# Reading a Binder Interface, One Swap at a Time

The target is phosphoribosyl-dephospho-CoA transferase from Pediococcus.

Target sequence: MELLPHDLIKLGAIKNLKEFERLAQWAKLSLVRAPWVVVRRGYQSAGMVPVGIRGNLRNERQSAMVSEQAIVGKVSPFDLVLNKMWLSVNSSRKTLPVFQALDAIAPIMRDFSWGIGGSCGYELVSGVPMAKVSSDLDIIVQNFPKVSVNEAQKLLSELNQYGVHIDLQVVEGQNGFSLEEYAHNRSQTILMKTEKGPQLVPDPWER

Starting binder: VSRGYFESMDPDQLVDALVVILPRVKAAGSPELSQEFKEITALMVELMEQGGKNEALAAEIKERMYQIVKKLEQ

Predicted complex (target, then binder):
């Protein structure tokens, strides 16, 4: 099974996971409520996947390694867009700024291969309320061709006019970089997220 | 900023903080701060090569990030 950063994976038999007893109490409760975890960037040993467990608080993040054999489901950020998952959110949650912004930006993003991540993506998959009034809308875009700084500024200006800050990450495999960082770049270096950690690179499309 | 802000961060959150800090380091135009930022990123690479499981290295990264942000606030 191909697993990329930002993918959400569902774990089966979580009480039998070797690492379960070493988790923080909030993390154990989070997995019992909804057994979904986020695939992280990082070294993958044979059959083991780096993941992040999310709680309700901003500082409730815990890293773990899970066996591929424990995986019983997968939803990518791109699947959420393909299936227009934000249209199925119940009426009380639809009033949140991030879900309203998704309706507004979807036409702008229609020709991109884009996905929904972060707290918004987690909530769409798990059904657990996670997004807040103050949340940024985290999106990713794959197969994003190199654009000028001015073209990146124009796209971000269009996306950011709907009352929510759009955090757009350009991704390829394990790699990712912030389009906003690129768009406001006064120097020639961009921080690239990679499997081995952050790297300063002169051109994020070339490495 | 306080040291407590960084102490609760996992490695992914620390990388995201580096992304936020970078424009401020560039705007400061300080060779000292630019070099410190590069050193922090190298330490992050080392931490992630160890699976994020080196508490002493993580603590050093967090302290250095606190110090760079503190200097930027001056």

Every structure and every binding outcome below was computed from predicted interfaces; none has been measured.

## M48Y

Met48 sits on the binder's second helix, where it rests against the target's Gly197. The first design replaces it with tyrosine. What might a larger, aromatic side chain do here?

The modelled interaction gets stronger, so M48Y is carried forward. Tyr48 reaches the target's Arg41 and Lys196 as well as Gly197, while the binder's Val45 loses its contacts with Gly197 and Pro198. The likely reason is size: tyrosine covers more of this surface than methionine did.

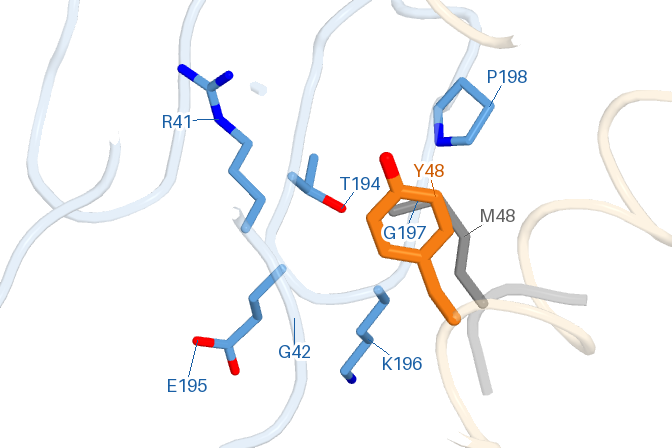
Close-up of M48Y, with the old side chain in gray, the new one in orange and the target's residues in blue, among them Arg41, Lys196 and Gly197. Only one of the repeated predictions is pictured each time, with dashes for its possible hydrogen bonds; a bond that most other predictions lack is treated as absent in the text.

## D16E and K53Q

Asp16, on the binder's first helix, forms a salt bridge with the target's Lys193. Lys53, in a loop, only grazes the target's Met65. This design swaps in glutamate and glutamine. Does either the longer acid or the neutral side chain matter?

Together they are predicted to be harmless, with no clear gain, and the incumbent stays. Glu16 keeps the salt bridge, presumably because it keeps the negative charge. Gln53 hydrogen-bonds to the target's Ser63, at both its side chain and its backbone, yet this brings no visible benefit.

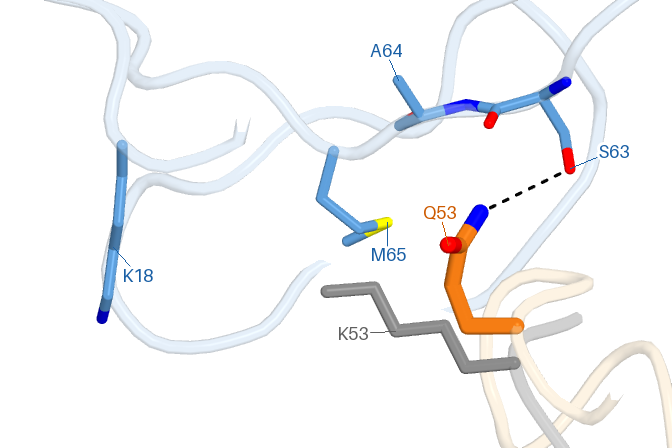
Close-up of K53Q beside the target's Ser63, Ala64 and Met65.

## S8L

Ser8 lies in the loop before the binder's first helix, in slight contact with the target's Asn59 and Arg61. Would a greasy leucine improve on it?

Predicted affinity hardly moves, and serine remains. Leu8 settles against Asn59, a polar residue that probably offers little to a purely nonpolar side chain.

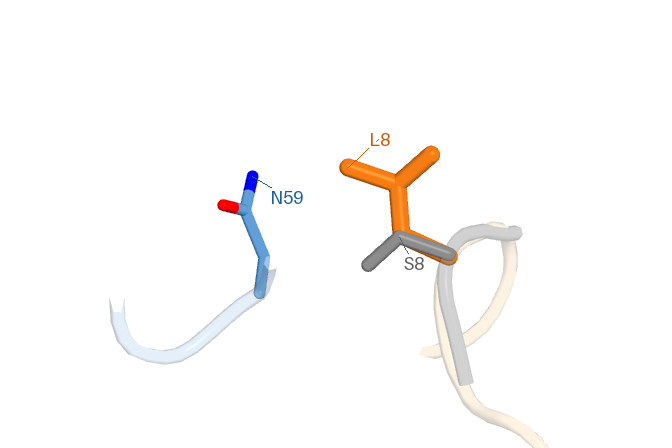
Close-up of S8L next to the target's Asn59.

## V45D and E49K

Both residues are on the binder's second helix. Val45 lightly touches the target's Lys196 and Pro198; Glu49 has no lasting contact with the target. Here they become aspartate and lysine. How will the surface receive two changes of charge?

The pair is predicted to be very harmful, and the incumbent is kept. Asp45 retains only a slight touch on Lys196, Lys49 lies against the target's Tyr43, and the binder's Thr41 loses Pro198. A charged aspartate is probably a poor replacement for valine near a proline, but the two swaps are not separated.

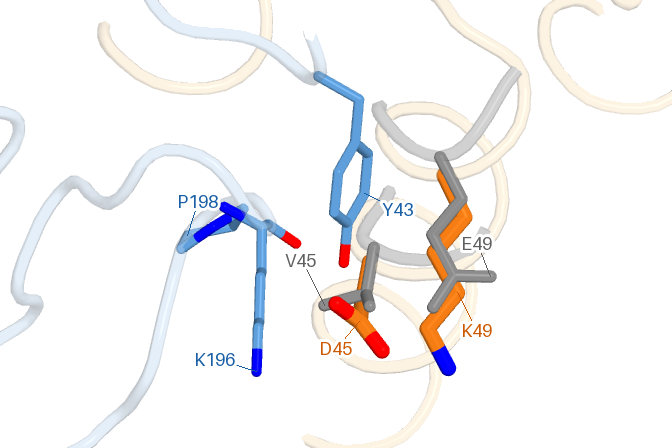
Close-up of V45D and E49K with the target's Tyr43, Lys196 and Pro198.

## Y48I and E49F

Tyr48 now covers the target's Arg41, Lys196 and Gly197, while its neighbor Glu49 touches nothing steadily. This design puts isoleucine at 48 and phenylalanine at 49. Can the aromatic ring simply move one place along the helix?

Predicted binding weakens greatly, so both original residues stay. The model does not place this binder reliably, so its new contacts cannot be read. Isoleucine is smaller than tyrosine and lacks its ring, which may matter, though the phenylalanine could share the blame.

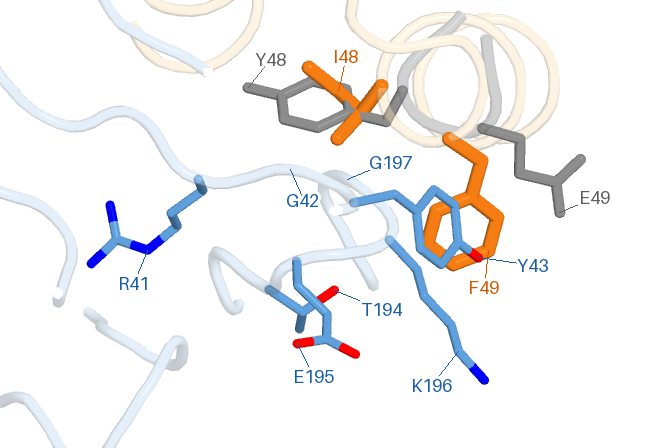
Close-up of Y48I and E49F, with the design laid onto the incumbent's pose near the target's Arg41, Tyr43, Lys196 and Gly197.

## V15E and V19I

Val15 and Val19 both face the target from the binder's first helix. The former meets Lys193 and Pro198, the latter Glu181 and Leu191. The swaps are glutamate at 15 and isoleucine at 19. Could an acid near Lys193 pay off?

The modelled interaction gets weaker, and both valines are retained. Glu15 still lies against Lys193 and Pro198, without a salt bridge appearing, while Ile19 trades Glu181 for Lys193. These contacts don't settle the cause, though a charged side chain may suit this partly nonpolar spot less well than valine.

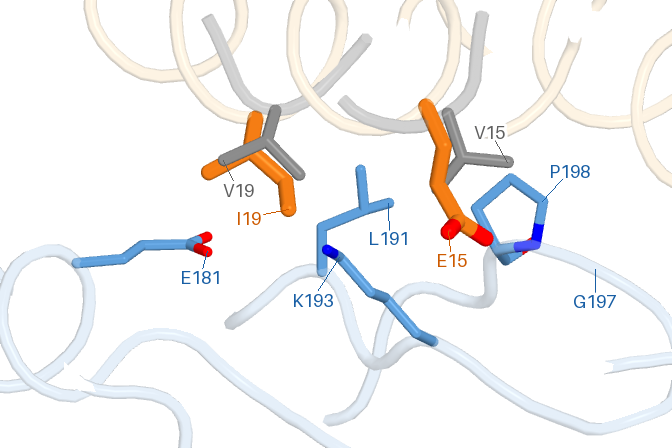
Close-up of V15E and V19I with the target's Glu181, Leu191, Lys193 and Pro198.

## Y48H and E49I

Position 48 is tested again, this time with histidine in place of the tyrosine that covers the target's Arg41, Lys196 and Gly197. Glu49, still without steady contact, becomes isoleucine. Is a smaller, more polar ring enough?

This pair is predicted to weaken binding, and Tyr48 and Glu49 stay. Oddly, His48 keeps all the old contacts, adds Glu195 and hydrogen-bonds to the backbone of Glu195 and Gly197. Ile49 gains nothing steady. The contacts don't explain the loss.

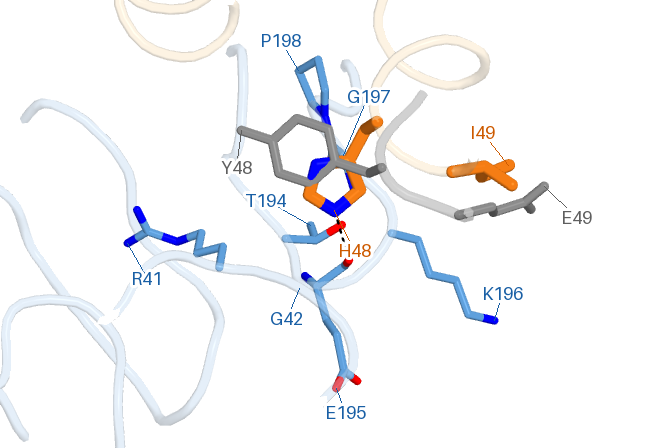
Close-up of Y48H and E49I around the target's Arg41, Glu195, Lys196 and Gly197.

## D16Q and F37W

Asp16 holds its salt bridge to the target's Lys193, and Phe37, on the binder's second helix, lies against the target's Leu200. Glutamine removes the charge at 16; tryptophan enlarges the ring at 37. Which matters more, charge or bulk?

The question stays open, because the combination is predicted to be very harmful and neither swap is tried alone. The incumbent stands. No dependable placement emerges, so there are no new contacts to trust. Neutral glutamine cannot form the salt bridge, which is one plausible cause.

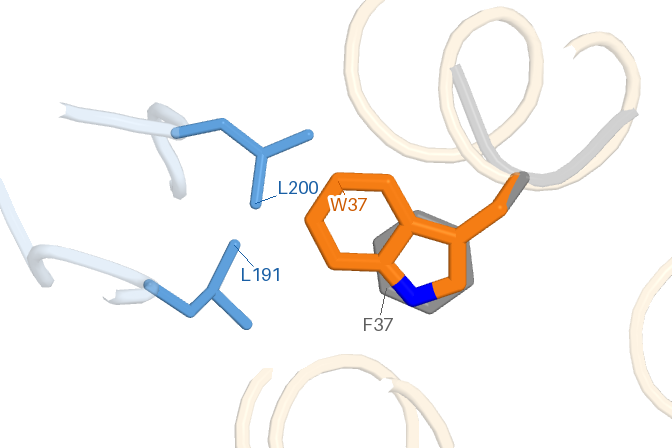
Close-up of F37W, with the design laid onto the incumbent's pose near the target's Leu191 and Leu200.

## S8T and E49L

Ser8 makes light contact with the target's Asn59 and Arg61, and Glu49 makes none that lasts. Threonine and leucine take their places. Do two modest changes at the edges register?

Predicted affinity stays about level, so neither is adopted. Thr8 rests on Asn59 and Leu49 reaches the target's Tyr43. These added contacts seem to be worth little in the model.

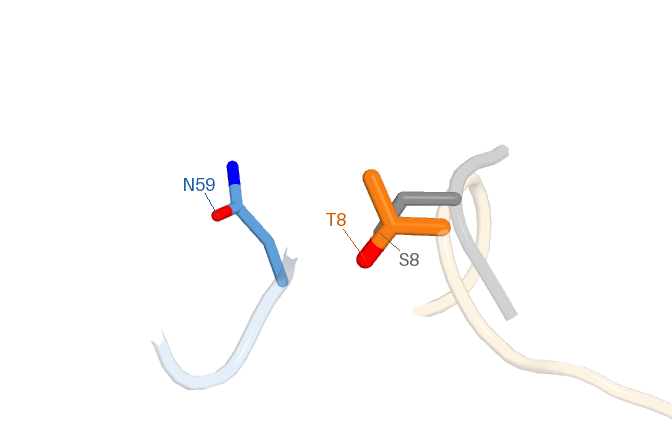
Close-up of S8T beside the target's Asn59.

## D12Y and Y48V

Asp12, on the binder's first helix, sits against the target's Arg40; Tyr48 covers Arg41, Lys196 and Gly197. They become tyrosine and valine. What happens when both ends of the interface change at once?

The modelled interaction becomes far weaker, and the incumbent is kept. The binder is placed differently on the target, with Tyr12 just reaching Arg33 and Val48 just reaching Val32. Losing an acid that faces arginine may contribute, but so may losing Tyr48.

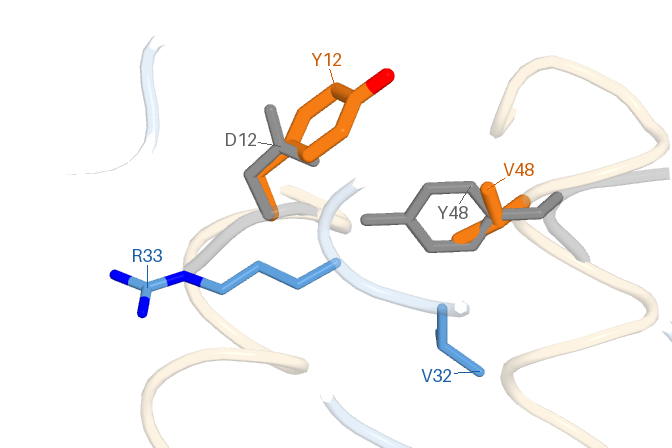
Close-up of D12Y and Y48V, with the incumbent binder laid onto the new pose near the target's Val32 and Arg33.

## K38E and K53L

Lys38, on the binder's second helix, has no steady partner on the target, and Lys53 in the loop only skims Met65. Glutamate goes in at 38 and leucine at 53. Will removing two positive charges help or hurt?

The two are predicted to be helpful together, and both are carried forward. Leu53 lies against the target's Ser63 and Met65, Glu38 slightly touches Leu200, and the backbone of the binder's Gly51 gains a hydrogen bond to Arg40. Nonpolar leucine is a natural partner for methionine, though the credit cannot be divided.

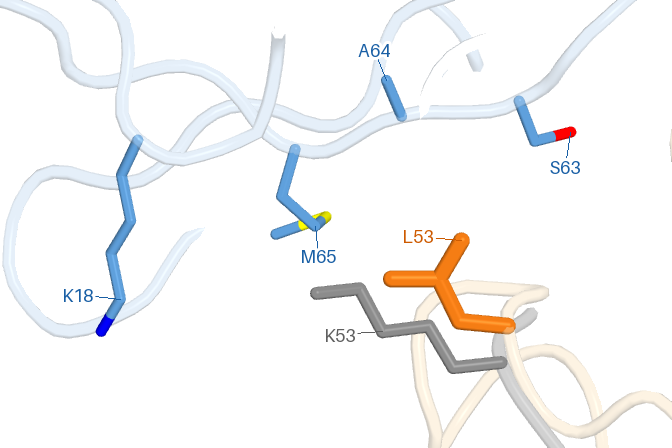
Close-up of K53L with the target's Lys18, Ser63, Ala64 and Met65.

## S8H and T41I

In the new incumbent, Ser8 rests on the target's Asn59, and Thr41, on the binder's second helix, on Pro198. The swaps are histidine and isoleucine. What could a polar ring and a greasier side chain add?

Predicted binding strengthens, and both swaps are kept. His8 hydrogen-bonds to the backbone of Arg58 while still touching Asn59. Ile41 reaches Leu191 as well as Pro198, and the binder's Asp12 gains a hydrogen bond to the backbone of Arg41. Each new side chain plausibly suits its neighbors, but they are not tested apart.

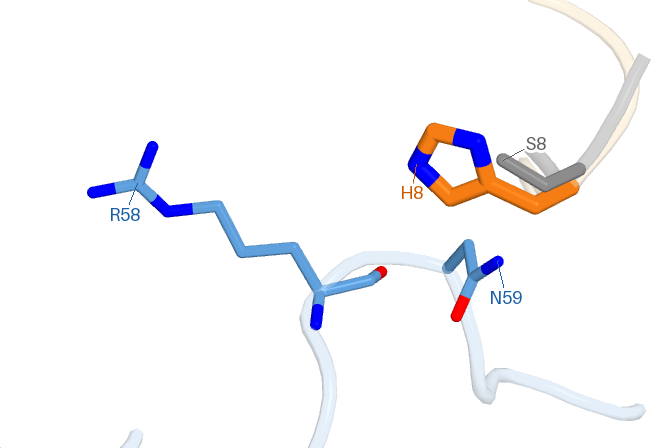
Close-up of S8H with the target's Arg58 and Asn59.

## V15I

Val15 touches the target's Lys193 and Pro198. Isoleucine is slightly larger and equally nonpolar. Is there room, and any reward, for it?

The swap is predicted to be harmless but no better, so valine stays. Ile15 adds Leu191 to the old contacts. Elsewhere, the binder's Asp12 exchanges its Arg40 contact and its hydrogen bond to Arg41's backbone for a salt bridge with Arg41, and Lys26 loses its hydrogen bond to Asn185. Gains and losses may roughly cancel.

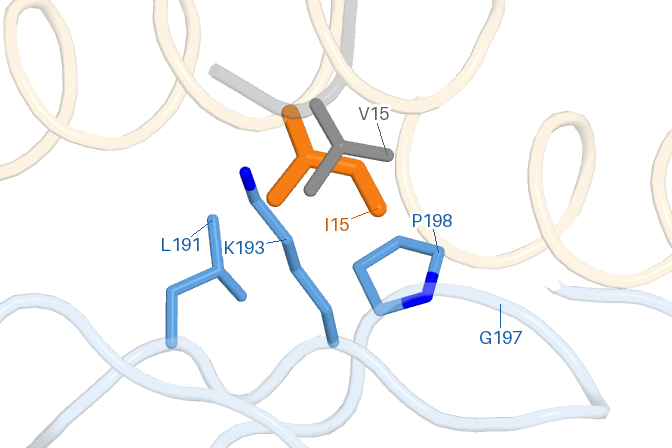
Close-up of V15I with the target's Leu191, Lys193, Gly197 and Pro198.

## D12E and V15I

The same isoleucine returns, now with glutamate replacing Asp12, which sits on Arg40 and hydrogen-bonds to the backbone of Arg41. The charge is unchanged and the side chain longer. Does that length matter?

Predicted affinity falls sharply, and the incumbent remains. The binder shifts to another placement, where Glu12's backbone hydrogen-bonds to the target's Arg33 and Ile15 lies against Val32 and Arg33. Since V15I alone was harmless, suspicion falls on D12E, perhaps because of the added length.

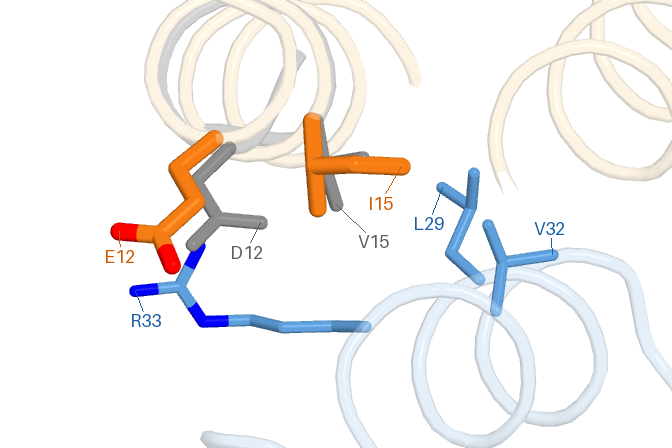
Close-up of D12E and V15I, with the incumbent binder laid onto the new pose near the target's Leu29, Val32 and Arg33.

## V15R

Val15 is changed once more, alone, from its place against Lys193 and Pro198. What if arginine sits there?

The modelled interaction is far weaker, so valine stays. Again the binder lands elsewhere, with Arg15 against the target's Leu29 and Arg33. A positive side chain probably fits badly beside Lys193, and in the new placement it is again close to a like charge.

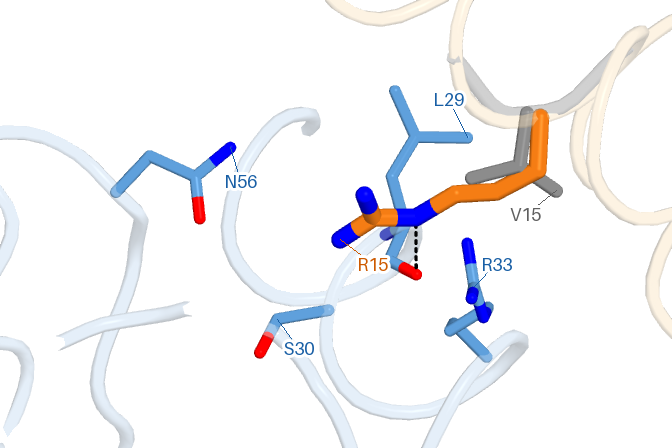
Close-up of V15R, with the incumbent binder laid onto the new pose near the target's Leu29, Arg33 and Asn56.

## The design that remains

The overall best is the incumbent from S8H and T41I, which also carries M48Y, K38E and K53L. Its binding is predicted to be far stronger than the starting design's.

Final sequence: VSRGYFEHMDPDQLVDALVVILPRVKAAGSPELSQEFEEIIALMVELYEQGGLNEALAAEIKERMYQIVKKLEQ

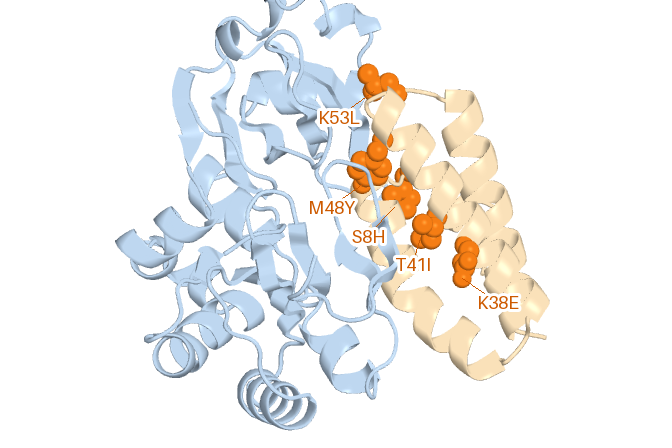
The whole final complex, with the target in pale blue, the binder in pale orange and the side chains that differ from the start as orange spheres.

## What this target wants from a binder

The predictions favor a first helix that pairs acids with the target's basic residues. Asp12 serves Arg40 and Arg41, and even glutamate looks risky there. Position 16 faces Lys193 and seems to want a negative charge: glutamate is tolerated, while glutamine fared badly alongside another swap. Between them, position 15 favors a small or medium nonpolar side chain. Valine and isoleucine do equally well, and arginine is clearly to be avoided.

On the second helix, position 48 favors tyrosine against Arg41, Lys196 and Gly197. Methionine is weaker, and histidine, isoleucine and valine all did worse, though always with a second swap. Isoleucine at 41, near Leu191 and Pro198, and valine at 45 look sensible; aspartate at 45 is best avoided, with the same caution about paired swaps.

In the loops, histidine at 8 and leucine at 53 belong to improved pairs, so their separate worth is unproven. Leucine or threonine at 8, and glutamine at 53, brought no clear gain. New contacts alone, then, are not a reliable sign of stronger predicted binding.